# Substitutions in a minibinder against a Rieske domain-containing protein

The target was a Rieske domain-containing protein.

Target sequence: MKKITDVKDLKRGASINFEHEGKSYILVKTNNGRIVAYNSVCPHEGGEIVWDGALNKLLCECHLSIFNVDDGSVYKFSSVFDKMDNLTGLKLKIDDNQDIFLI

Starting binder sequence: SELLERIMSLYALFSGKFSLRSFLEIFFRDFDDLKKKTGGKLSDEEIFDEVYESLKETAEIIRANQ

This is the structural model for those sequences.
Amino acid sequence: MKKITDVKDLKRGASINFEHEGKSYILVKTNNGRIVAYNSVCPHEGGEIVWDGALNKLLCECHLSIFNVDDGSVYKFSSVFDKMDNLTGLKLKIDDNQDIFLI
Amino acid sequence: SELLERIMSLYALFSGKFSLRSFLEIFFRDFDDLKKKTGGKLSDEEIFDEVYESLKETAEIIRANQ
């Protein structure tokens, strides 16, 4: 397991970028207080996935596809694609010390 | 030109969310990718219109949540 951060260091509506085993990830504490993580590299053309707190969604910066933060499902994608794959959520653990780990 | 005016009008809908450079990179990347996808079945004007309308919908989603 990789420790990402402490829960107290991740404020509501904030995100943290981190790397593990050469891959890039984003950790988000949503506006609703949920803690989720995804690969921060979009599966289509490798664009960066960023958090948009005002929208409470994830955006791909390459084509401005929009994903629901809670489950990674596609909210809206560019018409350049016929279909868009959902983002895949990562498994997290919060231990008794309120530290967040990537499993 | 008329096309430039439409692109700048679309840029304005994003209300400063992106730099002009970043926005133009997004717009023309979508244009090029749709042109490849359609394999010459659409004119450049039709490709422009499709990209324009798709990005306009995205801008409206973003604006509605601000």
């Amino acid at each position: 397991m990789k420790k990402i951060t402490d829960v107290k260091d991740l404020k509501r509506g904030a995100s943290i970028n981190f790397e593990h085993e050469g891959k890039s990830y984003i950790l988000v504490k949503t506006n609703n207080g949920r803690i989720v993580a995804y690969n921060s590299v979009c599966p289509h053309e490798g664009g960066e996935i960023v958090w948009d707190g005002a929208l409470n969604k994830l955006l791909c910066e390459c084509h401005l596809s929009i994903f629901n933060v809670d489950d990674g499902s596609v909210y809206k994608f560019s018409s350049v694609f016929d279909k868009m794959d959902n983002l895949t959520g990562l498994k997290l653990k919060i231990d008794d010390n309120q530290d967040i780990f990537l499993i | 030109s008329e096309l430039l005016e439409r692109i700048m009008s679309l840029y304005a809908l994003f209300s400063g969310k992106f730099s002009l450079r970043s926005f133009l990179e997004i717009f023309f990347r979508d244009f090029d990718d749709l042109k490849k996808k359609t394999g010459g079945k659409l004119s450049d004007e039709e490709i422009f219109d499709e990209v324009y309308e798709s990005l306009k919908e995205t801008a409206e989603i973003i604006r509605a949540n601000q």

All structures and substitution effects were inferred from computational predictions, and none was measured.

## Leu55Ala

With Leu55Ala engineered into helix 3, the binder was predicted to be a looser partner. Binder Leu55 had only grazed target Leu64, and the alanine design could not be placed reliably, so its contacts were unknown. The larger side chain may have supported the binder's own fold. The starting sequence remained the working design.

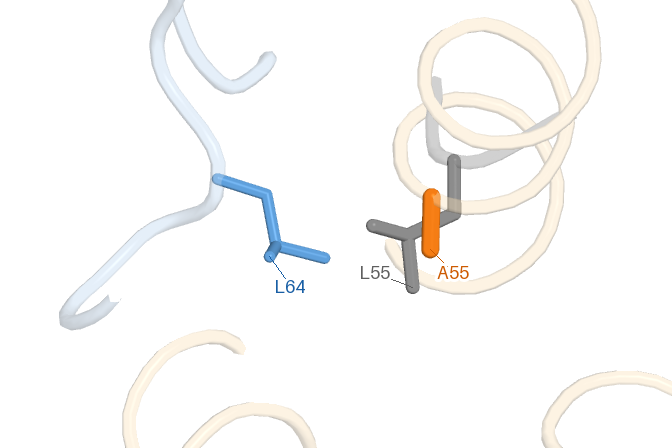
Leu55Ala beside target Leu64, with the old side chain gray, the new one orange and the target blue. Throughout, dashed lines are the polar contacts of just the one model drawn; the text goes by what most predictions agree on, which may be fewer bonds.

## Lys17Met

Under Lys17Met, the modelled interface became weaker. Lys17, in a binder loop, had formed a salt bridge with target Asp52, whereas methionine merely brushed target Asp52 and Leu59. Methionine is similarly long but uncharged, so the lost charge pair was the likely cause. Lysine was retained.

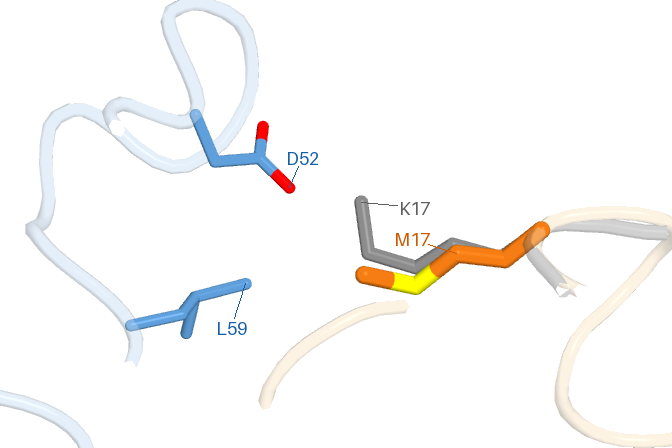
Lys17Met with target Asp52 and Leu59.

## Asp30Ser

With Asp30Ser in helix 2, the binder was predicted to grip the target better. The aspartate had hydrogen-bonded to target His63 and Ser78 and lain against Val80; serine made only glancing contacts. On helix 3, binder Ser54, Leu55 and Thr58 gained packing against target Ser79, Leu64 and Ile66, respectively. Partly burying a carboxylate may have cost more than its hydrogen bonds repaid. This became the working design.

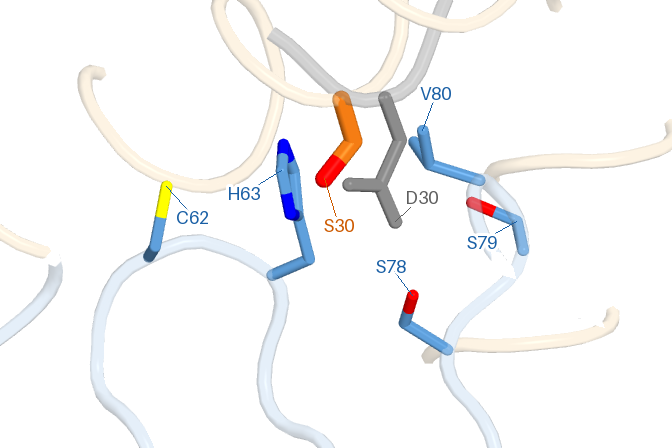
Asp30Ser with target His63, Ser78, Ser79 and Val80.

## Val51Ile and Ile62Met

Introducing Val51Ile and Ile62Met into helix 3 gave a looser predicted partner. Binder Ile51 stayed at the margin of the interface, while Met62 reached target Leu59. Binder Ser54 and Thr58 lost their packing against target Ser79 and Ile66, which may have outweighed the new contacts. Neither substitution could be blamed alone, and both were dropped.

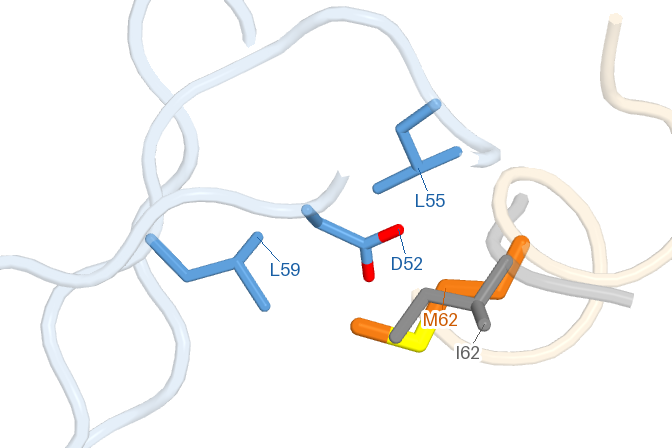
Ile62Met with target Asp52, Leu55 and Leu59.

## Phe18Leu, Ser30Asn, Ser54Pro and Asn65Leu

Under Phe18Leu, Ser30Asn, Ser54Pro and Asn65Leu, the computed interface weakened. Binder Asn30 hydrogen-bonded to target Ser78 and binder Leu65 made broader contact, but Leu18 in the binder loop largely lost target Leu64. Binder Pro54 gave up the serine's hydrogen bonds to target Lys76 and Ser79. Proline also lacks a backbone NH and may have distorted helix 3, although the effects were not separated. The working design stood.

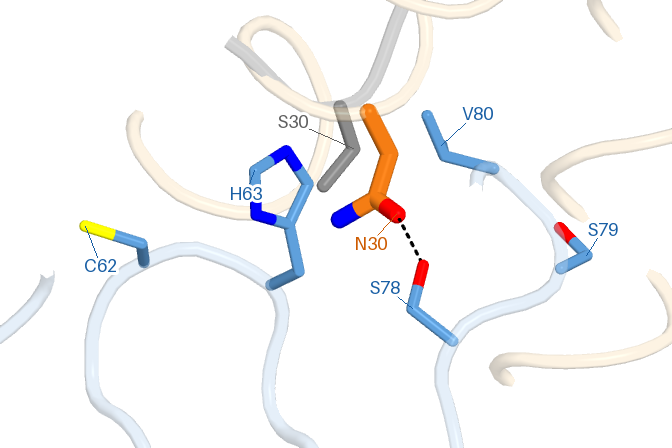
Ser30Asn with target His63, Ser78 and Val80.

## Leu55Phe and Ile62Val

With Leu55Phe and Ile62Val in helix 3, the predicted grip worsened. Binder Phe55 rested on target Leu64 as leucine had, and binder Val62 remained peripheral. On helix 2, binder Arg29 lost its hydrogen bond to the target Cys62 backbone and its packing against His63. Altered packing between the helices might have displaced it. The pair was not kept.

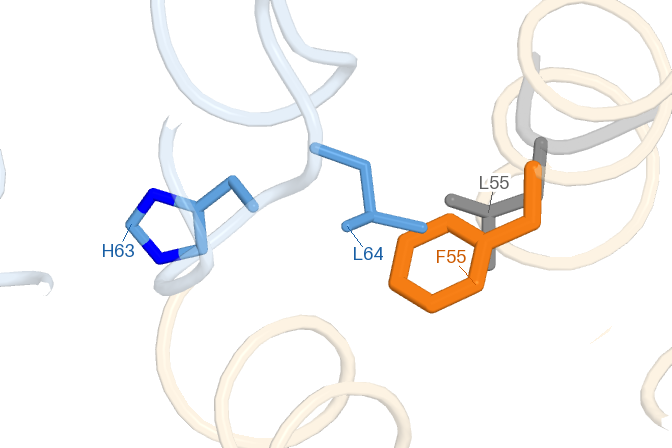
Leu55Phe with target His63 and Leu64.

## Ser54Tyr and Glu57Lys

Ser54Tyr and Glu57Lys made the binder a looser partner in the prediction. The tyrosine reached the backbone of target His63 and Leu64 but forfeited the serine's hydrogen bonds to target Lys76 and Ser79. Binder Thr58 also lost its bond to that lysine, near which binder Lys57 placed a like charge. Either bulk or repulsion could have contributed, and both substitutions were discarded.

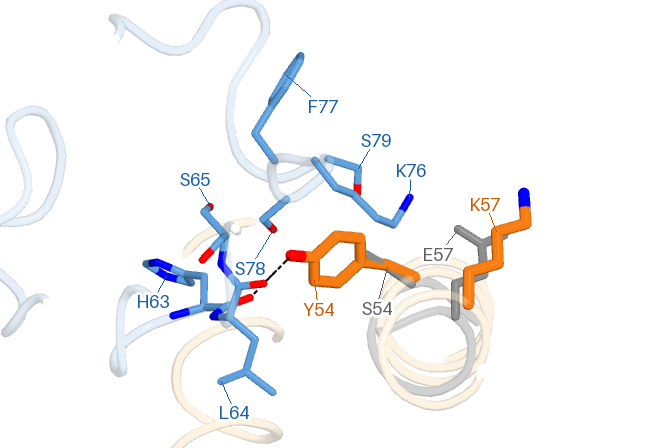
Ser54Tyr and Glu57Lys with target His63, Leu64, Lys76 and Ser79.

## Asp33Asn

Under Asp33Asn in helix 2, the predicted interface became much weaker. The aspartate had hydrogen-bonded to target His63 and packed against Val80; asparagine bonded to target Glu45 instead. Binder Lys37 and Ser54 also lost their bonds to the backbone of target Val80 and Ser79. An amide can donate hydrogen bonds where a carboxylate only accepts them, which plausibly drew the side chain to a different partner. Aspartate was retained.

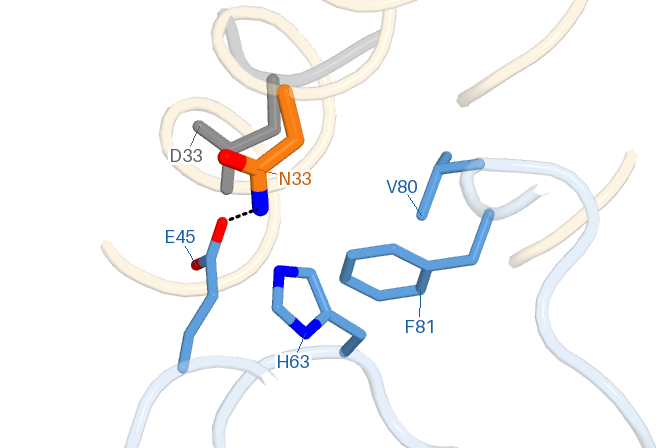
Asp33Asn with target Glu45, His63, Val80 and Phe81.

## Ser30Asn and Glu50Arg

With Ser30Asn and Glu50Arg, the binder was computed to hold the target better. Where serine had scarcely made contact, binder Asn30 packed against target His63 and hydrogen-bonded to its backbone and to target Ser79. Binder position 50, on helix 3, only skimmed that serine before and after. The contacts pointed to the neutral amide, though a longer-range effect of the charge reversal remained possible. Both substitutions entered the working design.

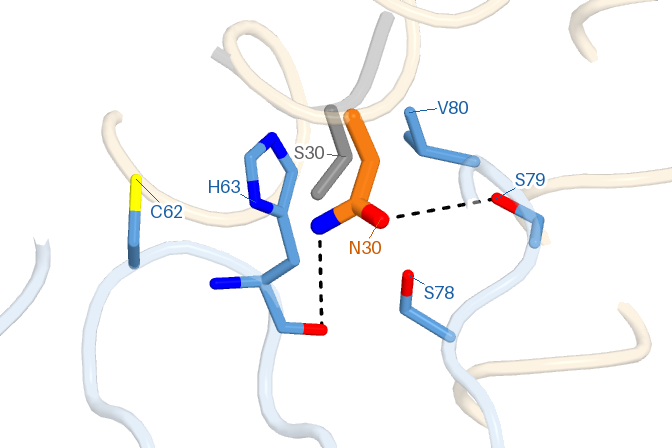
Ser30Asn with target Cys62, His63 and Ser79.

## Phe18Tyr, Ser22Lys, Glu25Lys and Asp32Tyr

Engineering in Phe18Tyr, Ser22Lys, Glu25Lys and Asp32Tyr produced a tighter predicted partner. Binder Tyr18 kept an aromatic ring on target Leu64, and Lys22 on helix 2 formed a new salt bridge with target Glu61. Binder positions 25 and 32 had no lasting target contact in either design. The salt bridge was the most direct explanation, but it was not tested alone. All four were carried forward.

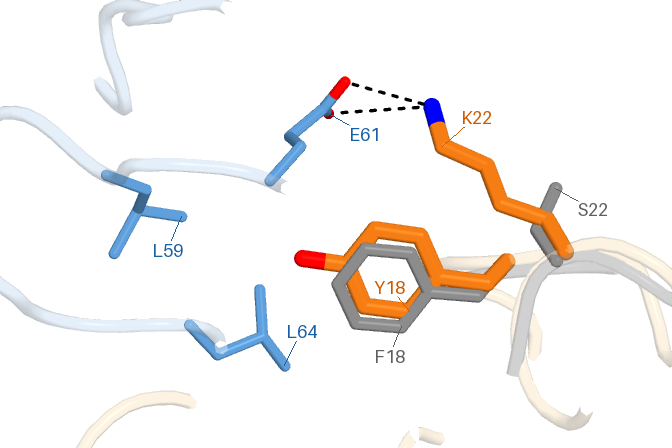
Phe18Tyr and Ser22Lys with target Leu59, Glu61 and Leu64.

## Phe14Leu and Leu34Lys

Under Phe14Leu and Leu34Lys, the modelled interface lost strength. On helix 1, binder Leu14 hardly reached target Leu64, against which the phenylalanine had packed, and binder Ile26 lost that contact too. Binder Lys34 preserved packing against target Ser79 and Val80 and added a bond to the Ser79 backbone. Thinner hydrophobic cover over target Leu64 was one plausible cause. Neither substitution was adopted.

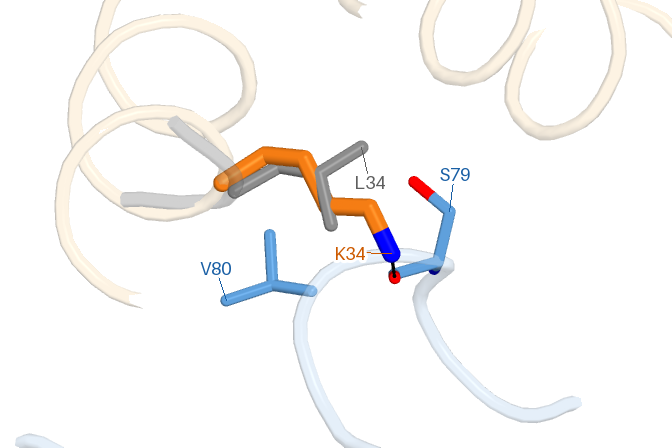
Leu34Lys with target Ser79 and Val80.

## Val51Ile and Thr58Ile

With Val51Ile and Thr58Ile, the binder was expected to grip less well. Binder position 51 again made little contact. Binder Ile58 still lay against target Leu64 but lost the threonine's packing and hydrogen bond with target Lys76, and the backbone of binder Ser54 released the same lysine. This suggested a role for the threonine hydroxyl. The working design was unchanged.

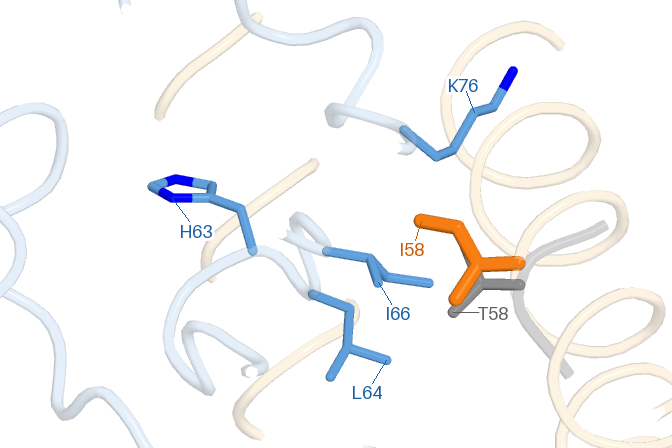
Thr58Ile with target Leu64, Ile66 and Lys76.

## Phe14Tyr, Leu34Gln, Ser54Glu and Leu55Tyr

Combining Phe14Tyr, Leu34Gln, Ser54Glu and Leu55Tyr gave a far looser predicted partner. Both tyrosines maintained contact with target Leu64, and binder Gln34 and Glu54 hydrogen-bonded to target Ser79. However, the bonds from binder position 54 to target Lys76 disappeared. That loss, or the cost of stripping water from the added polar groups, may have been responsible. The set was rejected.

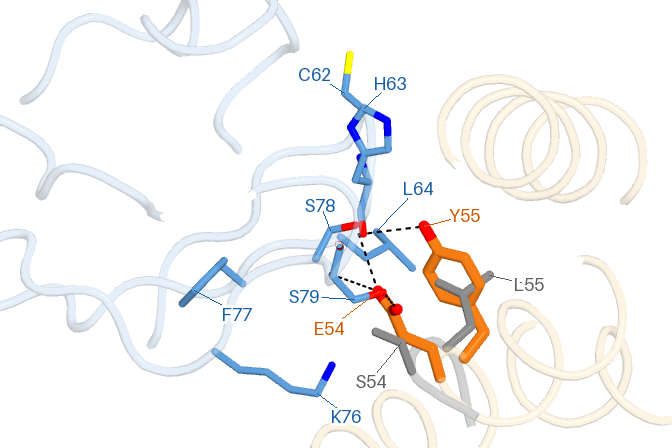
Ser54Glu and Leu55Tyr with target His63, Leu64, Lys76, Ser78 and Ser79.

## Thr58Asp

Under Thr58Asp, the interface was predicted to weaken. The aspartate still packed against target Leu64 and Lys76 and replaced the hydrogen bond to the lysine with a salt bridge, so the contacts did not explain the decline. A charge may have been poorly tolerated beside the hydrophobic leucine. Threonine was kept.

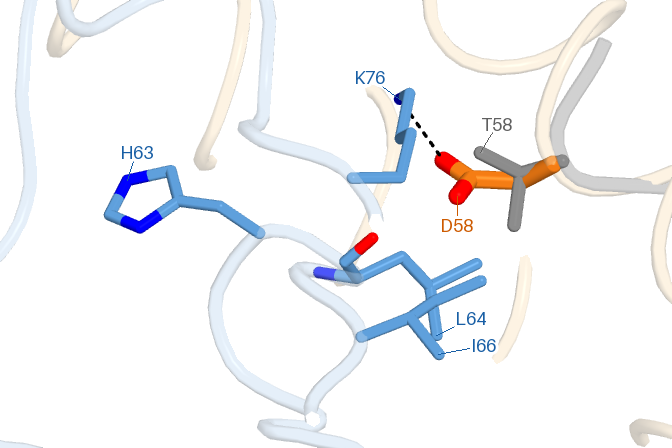
Thr58Asp with target His63, Leu64, Ile66 and Lys76.

## Asn30Asp and Leu55Gly

With Asn30Asp and Leu55Gly, the computed grip was far worse. Binder Asp30 kept a hydrogen bond to target Ser79 but lost the one to the His63 backbone, while binder Gly55 offered almost nothing to target Leu64. The result agreed with the earlier signs against a charge at binder position 30 and a small residue at 55; glycine also tends to destabilize helices. Both were dropped.

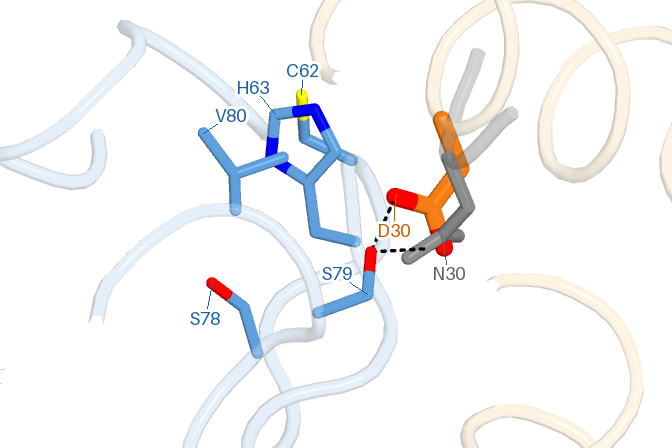
Asn30Asp with target His63, Ser78 and Ser79.

## Ser1Asn

Ser1Asn left the binder an essentially unchanged partner in the prediction. Neither residue made a persistent target contact from the binder's amino terminus, consistent with the neutral result. The working design kept serine.

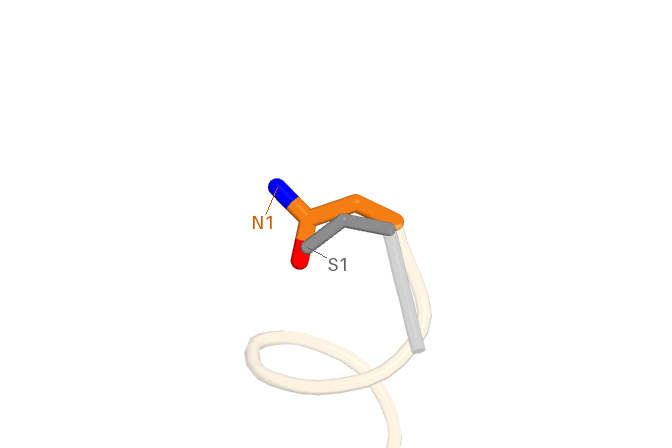
Ser1Asn, with no target residue near enough to be drawn.

## Thr58Glu and Asn65Tyr

Under Thr58Glu and Asn65Tyr, the modelled interface became much weaker. Binder Glu58 formed a salt bridge with target Lys76, and binder Tyr65 lay on target Leu55 as asparagine had. Meanwhile, binder Ile26 and Leu34 lost packing against target Leu64 and Ser79, and the binder Ser54 backbone lost its bond to target Lys76. As with aspartate, a carboxylate beside target Leu64 may have been costly, though the tyrosine could have contributed. Neither was retained.

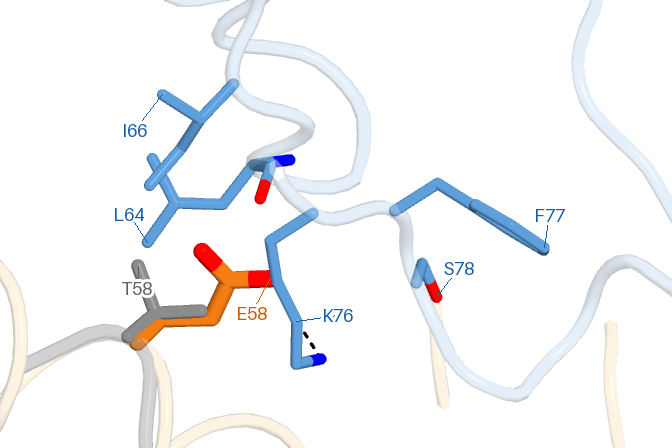
Thr58Glu with target Leu64, Ile66 and Lys76.

## Leu34Gln, Glu57Val, Thr58Arg and Ile61Phe

With Leu34Gln, Glu57Val, Thr58Arg and Ile61Phe, the binder was predicted to grip far less well, and it shifted on the target. All three new helix 3 residues met target Phe77, while their predecessors' contacts with target Lys76 vanished. On helix 2, binder Gln34 lost the leucine's packing against target Ser79 and Val80, and binder Asp33 released target His63 and Val80. The new helix 3 contacts apparently came at the expense of helix 2. The working design stood.

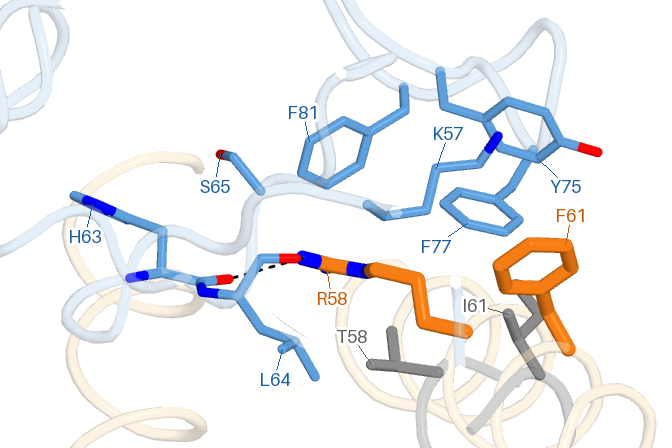
Thr58Arg and Ile61Phe with target His63, Leu64, Tyr75, Phe77 and Phe81.

## The final design and the target's preferences

The best design carried Phe18Tyr, Ser22Lys, Glu25Lys, Asp30Asn, Asp32Tyr and Glu50Arg. Its interface was modelled with confidence and predicted to be far better than the starting one.

Final binder sequence: SELLERIMSLYALFSGKYSLRKFLKIFFRNFYDLKKKTGGKLSDEEIFDRVYESLKETAEIIRANQ

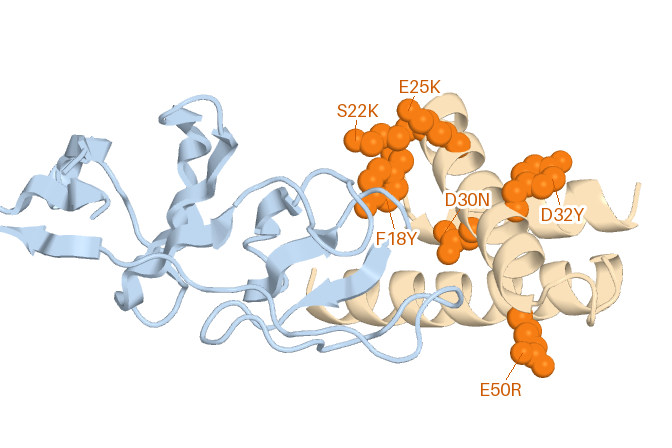
The final complex, with the target pale blue, the binder pale orange and side chains that differ from the start as orange spheres.

The predictions favored hydrophobic cover over target Leu64, supplied by aromatic rings at binder positions 14 and 18 together with Ile26, Leu55 and Thr58. Binder Leu34 added packing against target Val80, and binder Ile61 against target Leu55, Ile66 and Tyr75. Binder lysines at 17, 22 and 37 paired with target Asp52, Glu61 and Asp82.

The preferred polar groups were specific: a neutral residue at binder position 30 and aspartate at 33 for target His63, and small hydroxyl side chains at binder positions 54 and 58 for target Lys76. Single substitutions argued against neutralizing binder Lys17 or Asp33, shrinking binder Leu55, or placing a carboxylate at 30 or 58. Combined substitutions also disfavored, with less certainty, proline or large residues at 54 and aromatic rings at 55, even when those designs gained new contacts.